A lone arginine interrupts a largely hydrophobic strand in our target, an archaeal UspA domain-containing protein. That strand, a second one and the neighboring helices form the site for a 64-residue minibinder.

Target sequence: MPHPNLNILFVIRGTMNGDMGRILRILAPTSGSYAAERNAPMIMRIAKRLGAEVVAVHIRVKGQDREGDMPLQIFAREAEREGVKCTLIPAEGEVAPTIISLARFHRADIILMGATEGSFVASWILDEIAKKTSIPVLLLPFSD

Starting binder: MSERELRFLYDKERNRIIIRLGDKELEFPVTDLDNGAILYIDGKTTIVGIDGEKYLEFLDEALR

Predicted structure:
């Protein structure tokens, strides 16, 4: 029964069949190996439950990339553990534009990231994303 | 295994986010990052922060 003050924020639909259904796609940006270690296990567990594929993106900030492949390898490790299909995308550029572009290119249904992915930068980035795309963002805040 | 329709709803009077899947619900108060959910709405998109462990627990219950 609907509540008069209850608003729908967004709806995520997915099916397990391959005919007319779509496989849900999650874009999962990560800032580095520390964030990937904290967030990738949860992201993959969620993806598993939803029958979703993950597109993991490591966005390198110019002049600060000392981690090489490690952040995406952590996502690959956790994807294998959960049996989730994961595409690994190394990227370089401004964070919000890159997230928006890759979410569109990969037809992501949702952007999913840990709130500790630079909470200060996330605040700025989220505002830019919200202004330029309709793809919903789900944050997974953890106590820290 | 039926179509998965996951609804994210906002109860303005109680300031709570509600997640529905099938006949199951999970609610979070909208608070700061450390204690609940975050809600930001800017005309074009919705940003929701929720407790990941509770969300997983909910998904396990609702999908099984």
């Amino acid at each position: 029964m609907p509540h008069p003050n209850l608003n729908i924020l967004f709806v995520i639909r997915g099916t397990m069949n391959g005919d007319m259904g779509r496989i849900l796609r999650i874009l999962a940006p990560t800032s580095g190996s520390y964030a990937a270690e904290r967030n990738a296990p949860m992201i993959m567990r969620i993806a598993k439950r939803l029958g979703a594929e993950v597109v993991a993106v490591h966005i390198r900030v110019k002049g600060q990339d000392r981690e090489g492949d490690m952040p995406l390898q952590i996502f690959a490790r956790e994807a294998e553990r959960e049996g989730v299909k994961c595409t690994l995308i190394p990227a370089e550029g401004e964070v919000a534009p890159t997230i928006i572009s890759l979410a569109r290119f990969h037809r992501a249904d949702i952007i999913l990231m840990g709130a500790t992915e630079g909470s200060f930068v996330a605040s700025w980035i989220l505002d830019e994303i919200a202004k330029k795309t309709s793809i919903p963002v789900l944050l997974l805040p953890f106590s820290d | 295994m039926s179509e998965r329709e996951l609804r994210f709803l906002y109860d303005k009077e109680r300031n709570r986010i509600i997640i529905r899947l099938g006949d199951k619900e999970l609610e979070f108060p909208v608070t700061d990052l450390d204690n609940g959910a975050i809600l930001y709405i800017d005309g074009k998109t919705t940003i929701v922060g929720i407790d990941g462990e509770k969300y997983l627990e909910f998904l396990d219950e609702a999908l099984r």

All structures and binding effects here are computed, and none has been tested experimentally. Each variant is compared with its parent, the best design so far. Residues belong to the binder unless marked as the target's.

## L6W + L9R

True or false: L6W + L9R costs predicted binding. True, a great deal. In the parent's first strand, L6 rests against target I12 and L9 against target I8. Added bulk and charge may disrupt these hydrophobic contacts, but the variant has no reliable pose to inspect.

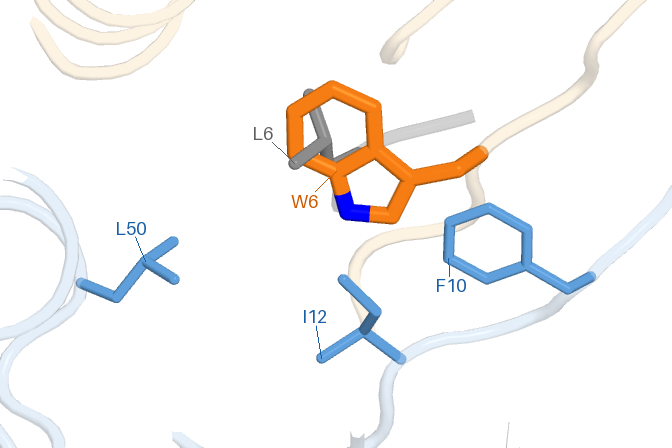
L6W near target F10, I12 and L50, with the old side chain gray, the new one orange and target residues blue. The close-ups each come from a single predicted structure, whose polar contacts are dashed; the description keeps to bonds found in a majority of the models.

## Y10H + K12R + L59F

Should Y10H + K12R + L59F count as a downgrade? Yes, a predicted downgrade, with no dependable pose. Parent Y10 covers target L9, helix residue L59 meets target R49 and L50, and K12 only grazes target N5. Reshaping either packing residue could be responsible.

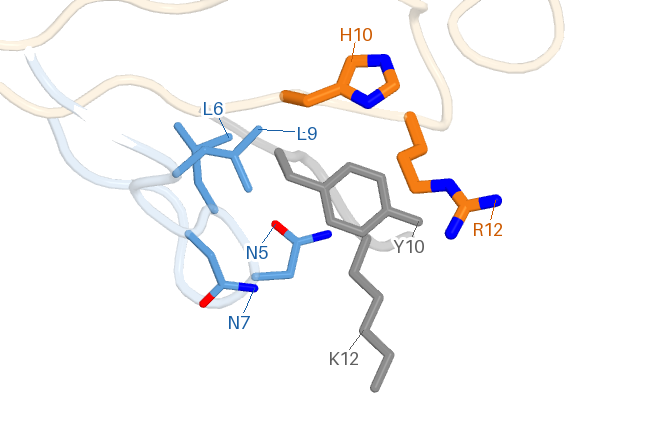
Y10H and K12R, overlaid on the parent's pose, near target N5, N7 and L9.

## G49P + Y55E

Is G49P + Y55E worth pursuing? No, it is predicted to bind far worse, and its placement is uncertain. G49 lies between residues that hydrogen-bond to target V137 and L139, where proline could distort the strand. Y55E puts charge where a ring met hydrophobic target I46 and L138.

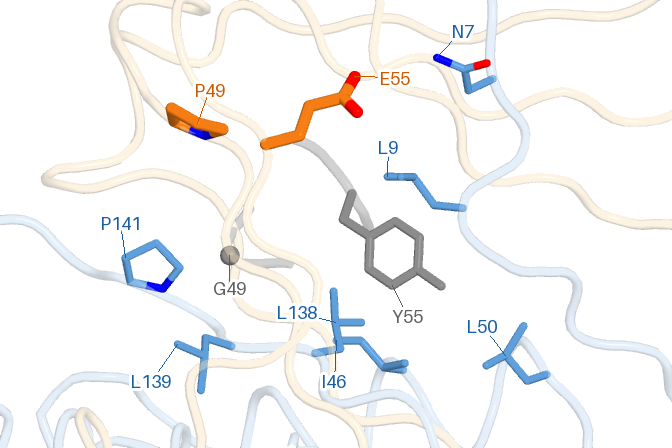
Y55E and G49P, overlaid on the parent's pose, near target I46, L138 and L139.

## G36V + K44R

Briefly, what does G36V + K44R do to binding? It is predicted to impair it. Both parent loop residues merely brush the target, G36 at target P141 and K44 around target K131. With no trustworthy new pose, the contacts leave this loss unexplained.

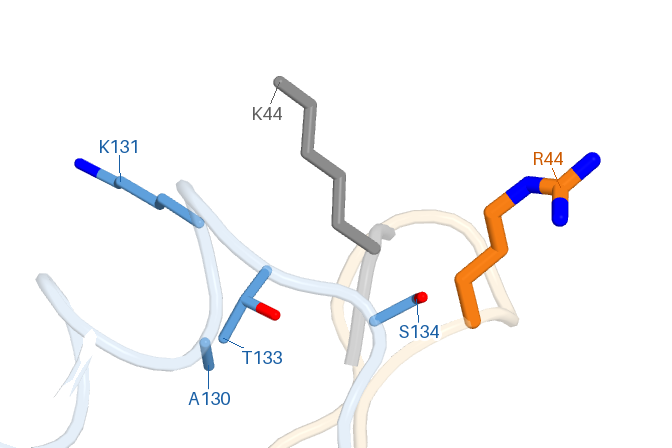
K44R beside target A130, K131, T133 and S134.

## I41H + D51P

Is I41H + D51P harmful or helpful to the modeled complex? Very helpful, and it becomes the parent. H41 lies against target L9 as isoleucine did, while position 51 still only skims target P141. Elsewhere, L59 gains target I46, and D42 and T45 lose some contacts. Proline may stiffen the loop before the helix, though neither substitution is tested alone.

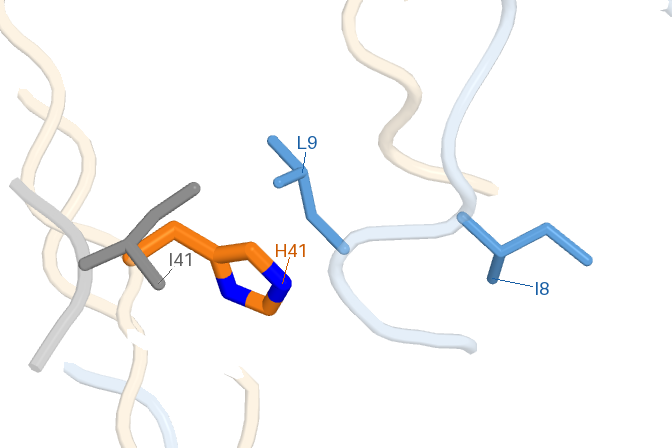
I41H beside target I8 and L9.

## E3K + L6F + T45L

True or false: E3K + L6F + T45L weakens predicted binding. True. F6 keeps target I12 and reaches target L50, but L45 loses threonine's hydrogen bonds to the backbone of target A130 and T133. K3 makes no lasting contact, and V48 and Y55 lose target L138. These losses may outweigh the added packing.

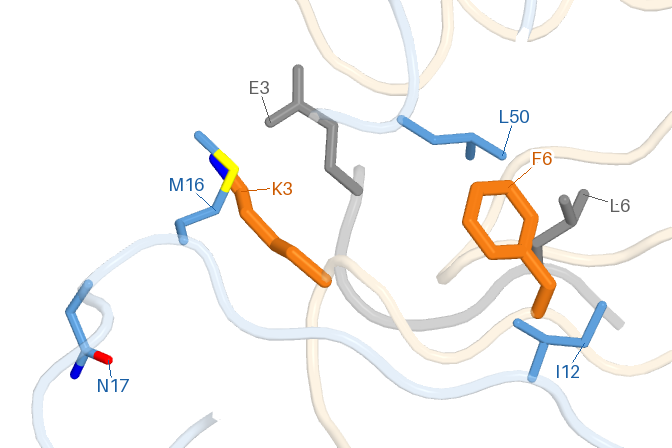
L6F and E3K near target I12, M16 and L50.

## K44Q + L59K

Is K44Q + L59K a step down from the parent? Yes, a large predicted drop, without a convincing pose. K44 only skirts target K131, whereas L59 sits against target I46. Charge at that hydrophobic helix contact is the likelier problem.

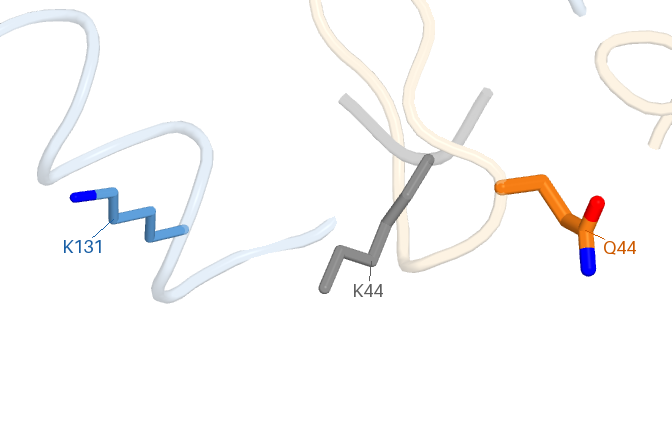
K44Q beside target K131.

## E5P + I50M + G52R

Does E5P + I50M + G52R merit following up? No, predicted binding is much weaker, and no clear pose emerges. Proline cannot keep E5's salt bridge to target R13 and suits strands poorly. Methionine may disturb I50's fit against target L138 and L140, while arginine could crowd target M42.

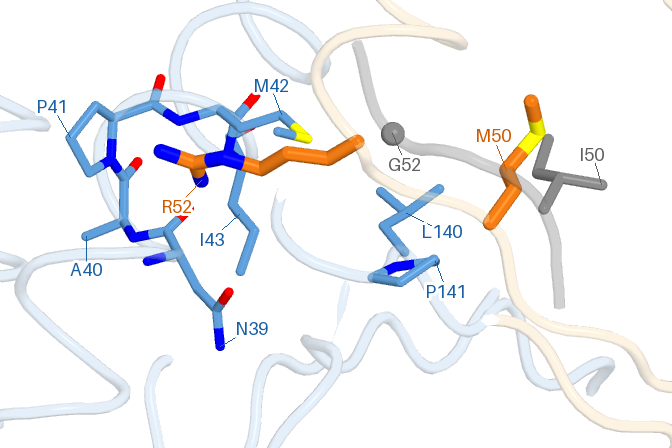
I50M and G52R, overlaid on the parent's pose, near target M42, L140 and P141.

## M1L + F8Y

In short, how does M1L + F8Y affect binding? It improves the prediction, and both carry forward. Y8 keeps phenylalanine's backbone hydrogen bonds and its packing with target F10 and L138, adding packing with target L9. Position 1 has no stable contact before or after. D42 and K44 also gain contacts with target K131, so the benefit may not be local.

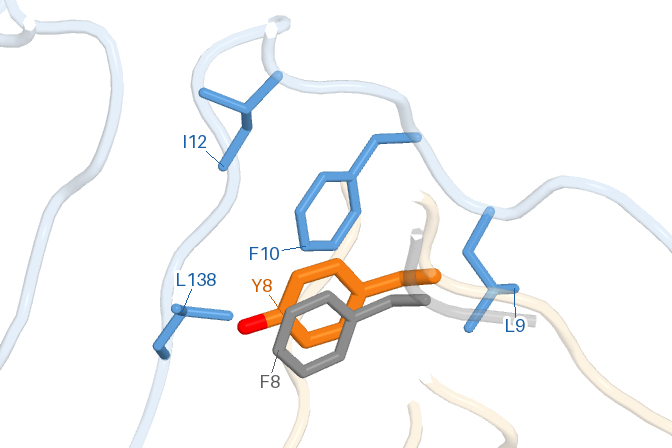
F8Y among target L9, F10, I12 and L138.

## L6K + L21A + L63R

Does L6K + L21A + L63R help or harm the predicted complex? It harms it badly, leaving the pose unresolved. All three parent leucines touch target M16, and L6 also meets target I12. Two charges and a shortened side chain probably dismantle this hydrophobic cluster.

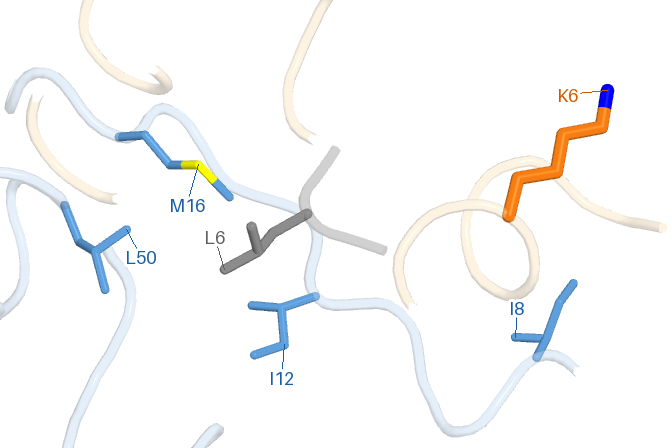
L6K, overlaid on the parent's pose, near target I12, M16 and L50.

## E5A + E13A

True or false: E5A + E13A sacrifices predicted binding. True, and heavily. Position 13 has no persistent contact either way, but A5 loses the salt bridge to target R13. The binder shifts, with L6 pairing with target L9 instead of target I12. The bridge may help hold the strands in register.

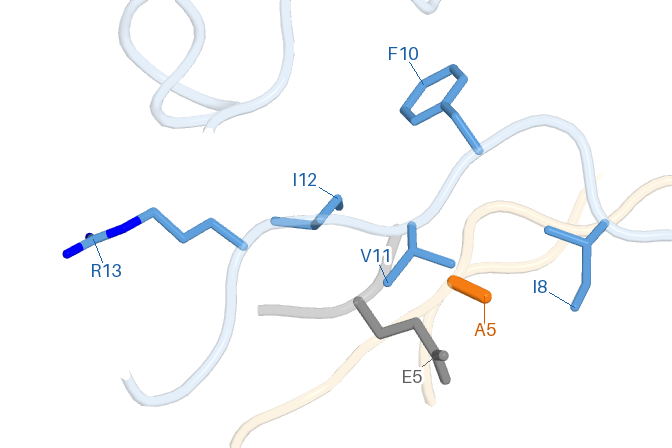
E5A with target I8, V11 and R13.

## Y8W + N35R

Should we call Y8W + N35R a downgrade? Yes, a steep one in the prediction. W8 keeps its backbone hydrogen bonds, but both it and L39 stop packing with target L9. Loop position 35 stays uninvolved, suggesting that the larger ring fits poorly.

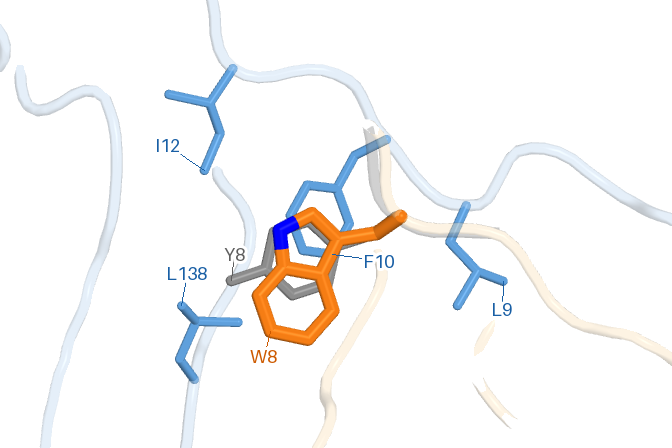
Y8W among target L9, F10, I12 and L138.

## E5L + K12G

Is E5L + K12G worth taking further? No, it is expected to bind far worse. L5 touches target V11 and R13 but cannot form glutamate's salt bridge. Packing seems a poor replacement for charge pairing, although G12, which loses a faint contact with target N5, might also loosen its loop.

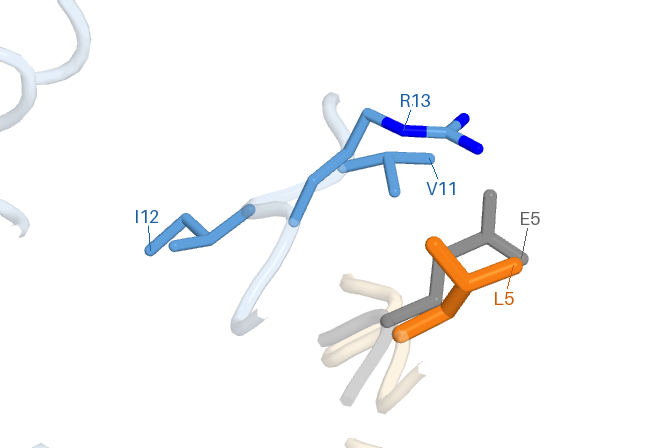
E5L beside target V11, I12 and R13.

## L9F + E53A

Briefly: L9F + E53A and binding? Predicted to impair it severely. F9 keeps target I8 and adds target L6, while A53 largely gives up target M42. Y8 and L39 both lose packing with target L9, so the new ring may gain its contact at others' expense.

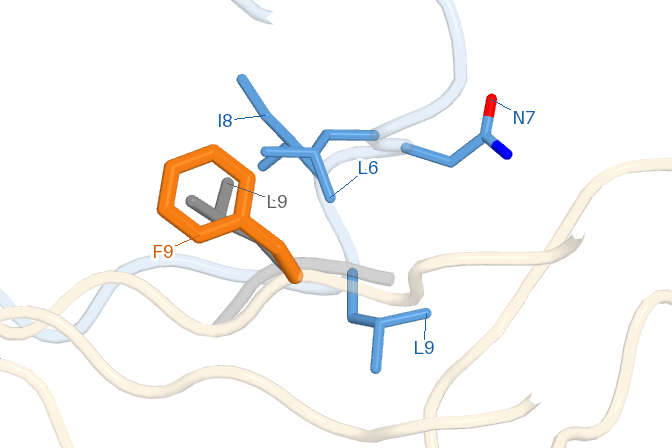
L9F beside target L6, N7, I8 and L9.

## L56Y + L63M

Is L56Y + L63M helpful or harmful? Very harmful to predicted binding, with no credible pose. Parent L56 nestles among target M42, R45, I46 and R49, where tyrosine may be too large. L63M also alters a contact with target M16.

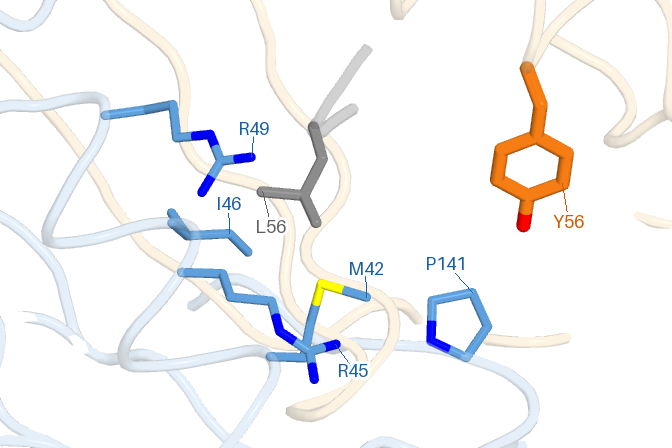
L56Y, overlaid on the parent's pose, against target M42, R45, I46 and R49.

## R4Y + Y8F + G52A

True or false: R4Y + Y8F + G52A costs binding. False; it gains predicted binding and becomes the parent. Y4 keeps arginine's contacts with target G14 and M16, adds packing with target R13, T15 and L50, and hydrogen-bonds to the backbone of target L50.

Where glycine made little contact, A52 fits against target M42, L140 and F142 and forms a backbone hydrogen bond with target P141. F8 restores the starting residue and loses packing with target L9, so positions 4 and 52 are the likelier contributors.

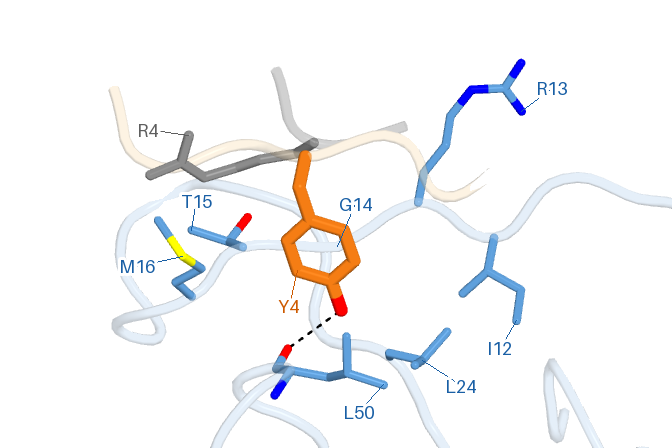
R4Y among target R13, G14, T15, M16 and L50.

## E5S + Y40S + P51N

Does E5S + Y40S + P51N fall below the parent? Yes, far below in predicted binding. N51 gains a hydrogen bond to target S143, but S40 loses target A130 and S5 loses the salt bridge to target R13. R7 now sits close to that target arginine, possibly adding repulsion.

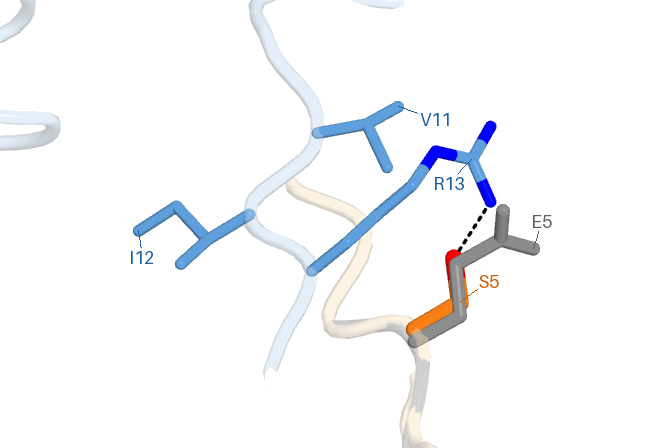
E5S beside target V11, I12 and R13.

## E3L + L39Y

Is E3L + L39Y worth pursuing for binding? No, it is predicted to bind worse. L3 firms up a glancing contact with target T15, and Y39 meets target L9 just as leucine did. The contacts do not explain the decline.

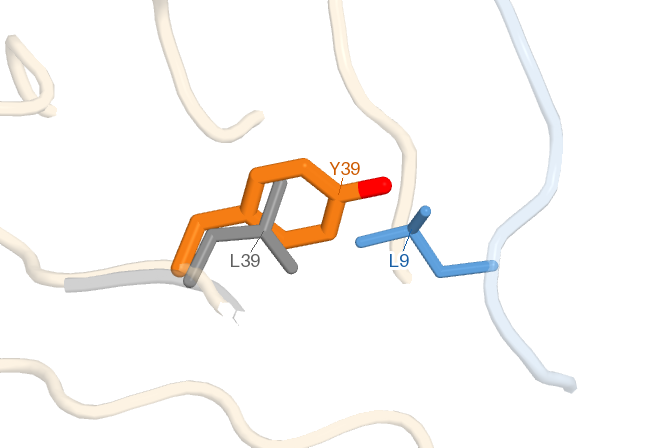
L39Y beside target L9.

## What this target wants

The best design is the R4Y + Y8F + G52A variant, predicted to bind far better than the start. Its net substitutions are M1L + R4Y + I41H + D51P + G52A.

Final sequence: LSEYELRFLYDKERNRIIIRLGDKELEFPVTDLDNGAILYHDGKTTIVGIPAEKYLEFLDEALR

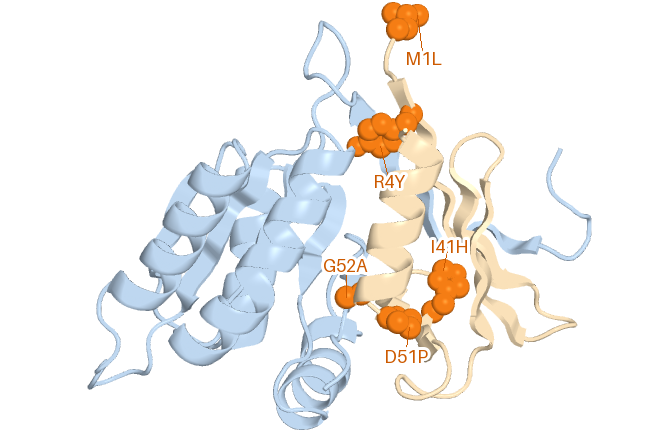
The final complex, with the target pale blue, the binder pale orange and side chains that differ from the start as orange spheres.

The predictions favor a binder that pairs backbones with both target strands. Y4, L6, F8 and Y10 run along target N7 to G14, while T46, V48 and I50 pair with target V137 and L139. Hydrophobic side chains surround these hydrogen bonds: leucine at 6, 9 and 39, and phenylalanine or tyrosine at 8. On the helix, Y55, L56 and L59 cover target I46, and D60 pairs with target R49.

Glutamate at 5, facing target R13, is the most consistent preference. Every variant replacing it fares far worse, although each carries other substitutions too. Tyrosine at 4, histidine at 41, proline at 51 and alanine at 52 are favored in combination, with their individual contributions unresolved.

The predictions argue against charge at hydrophobic positions 6, 9, 55 and 59, proline within the paired strands, and bulkier rings at 6, 8, 9 and 56. Added contacts look most promising at the ends of the paired strands, with the central packing and the salt bridge to target R13 left intact.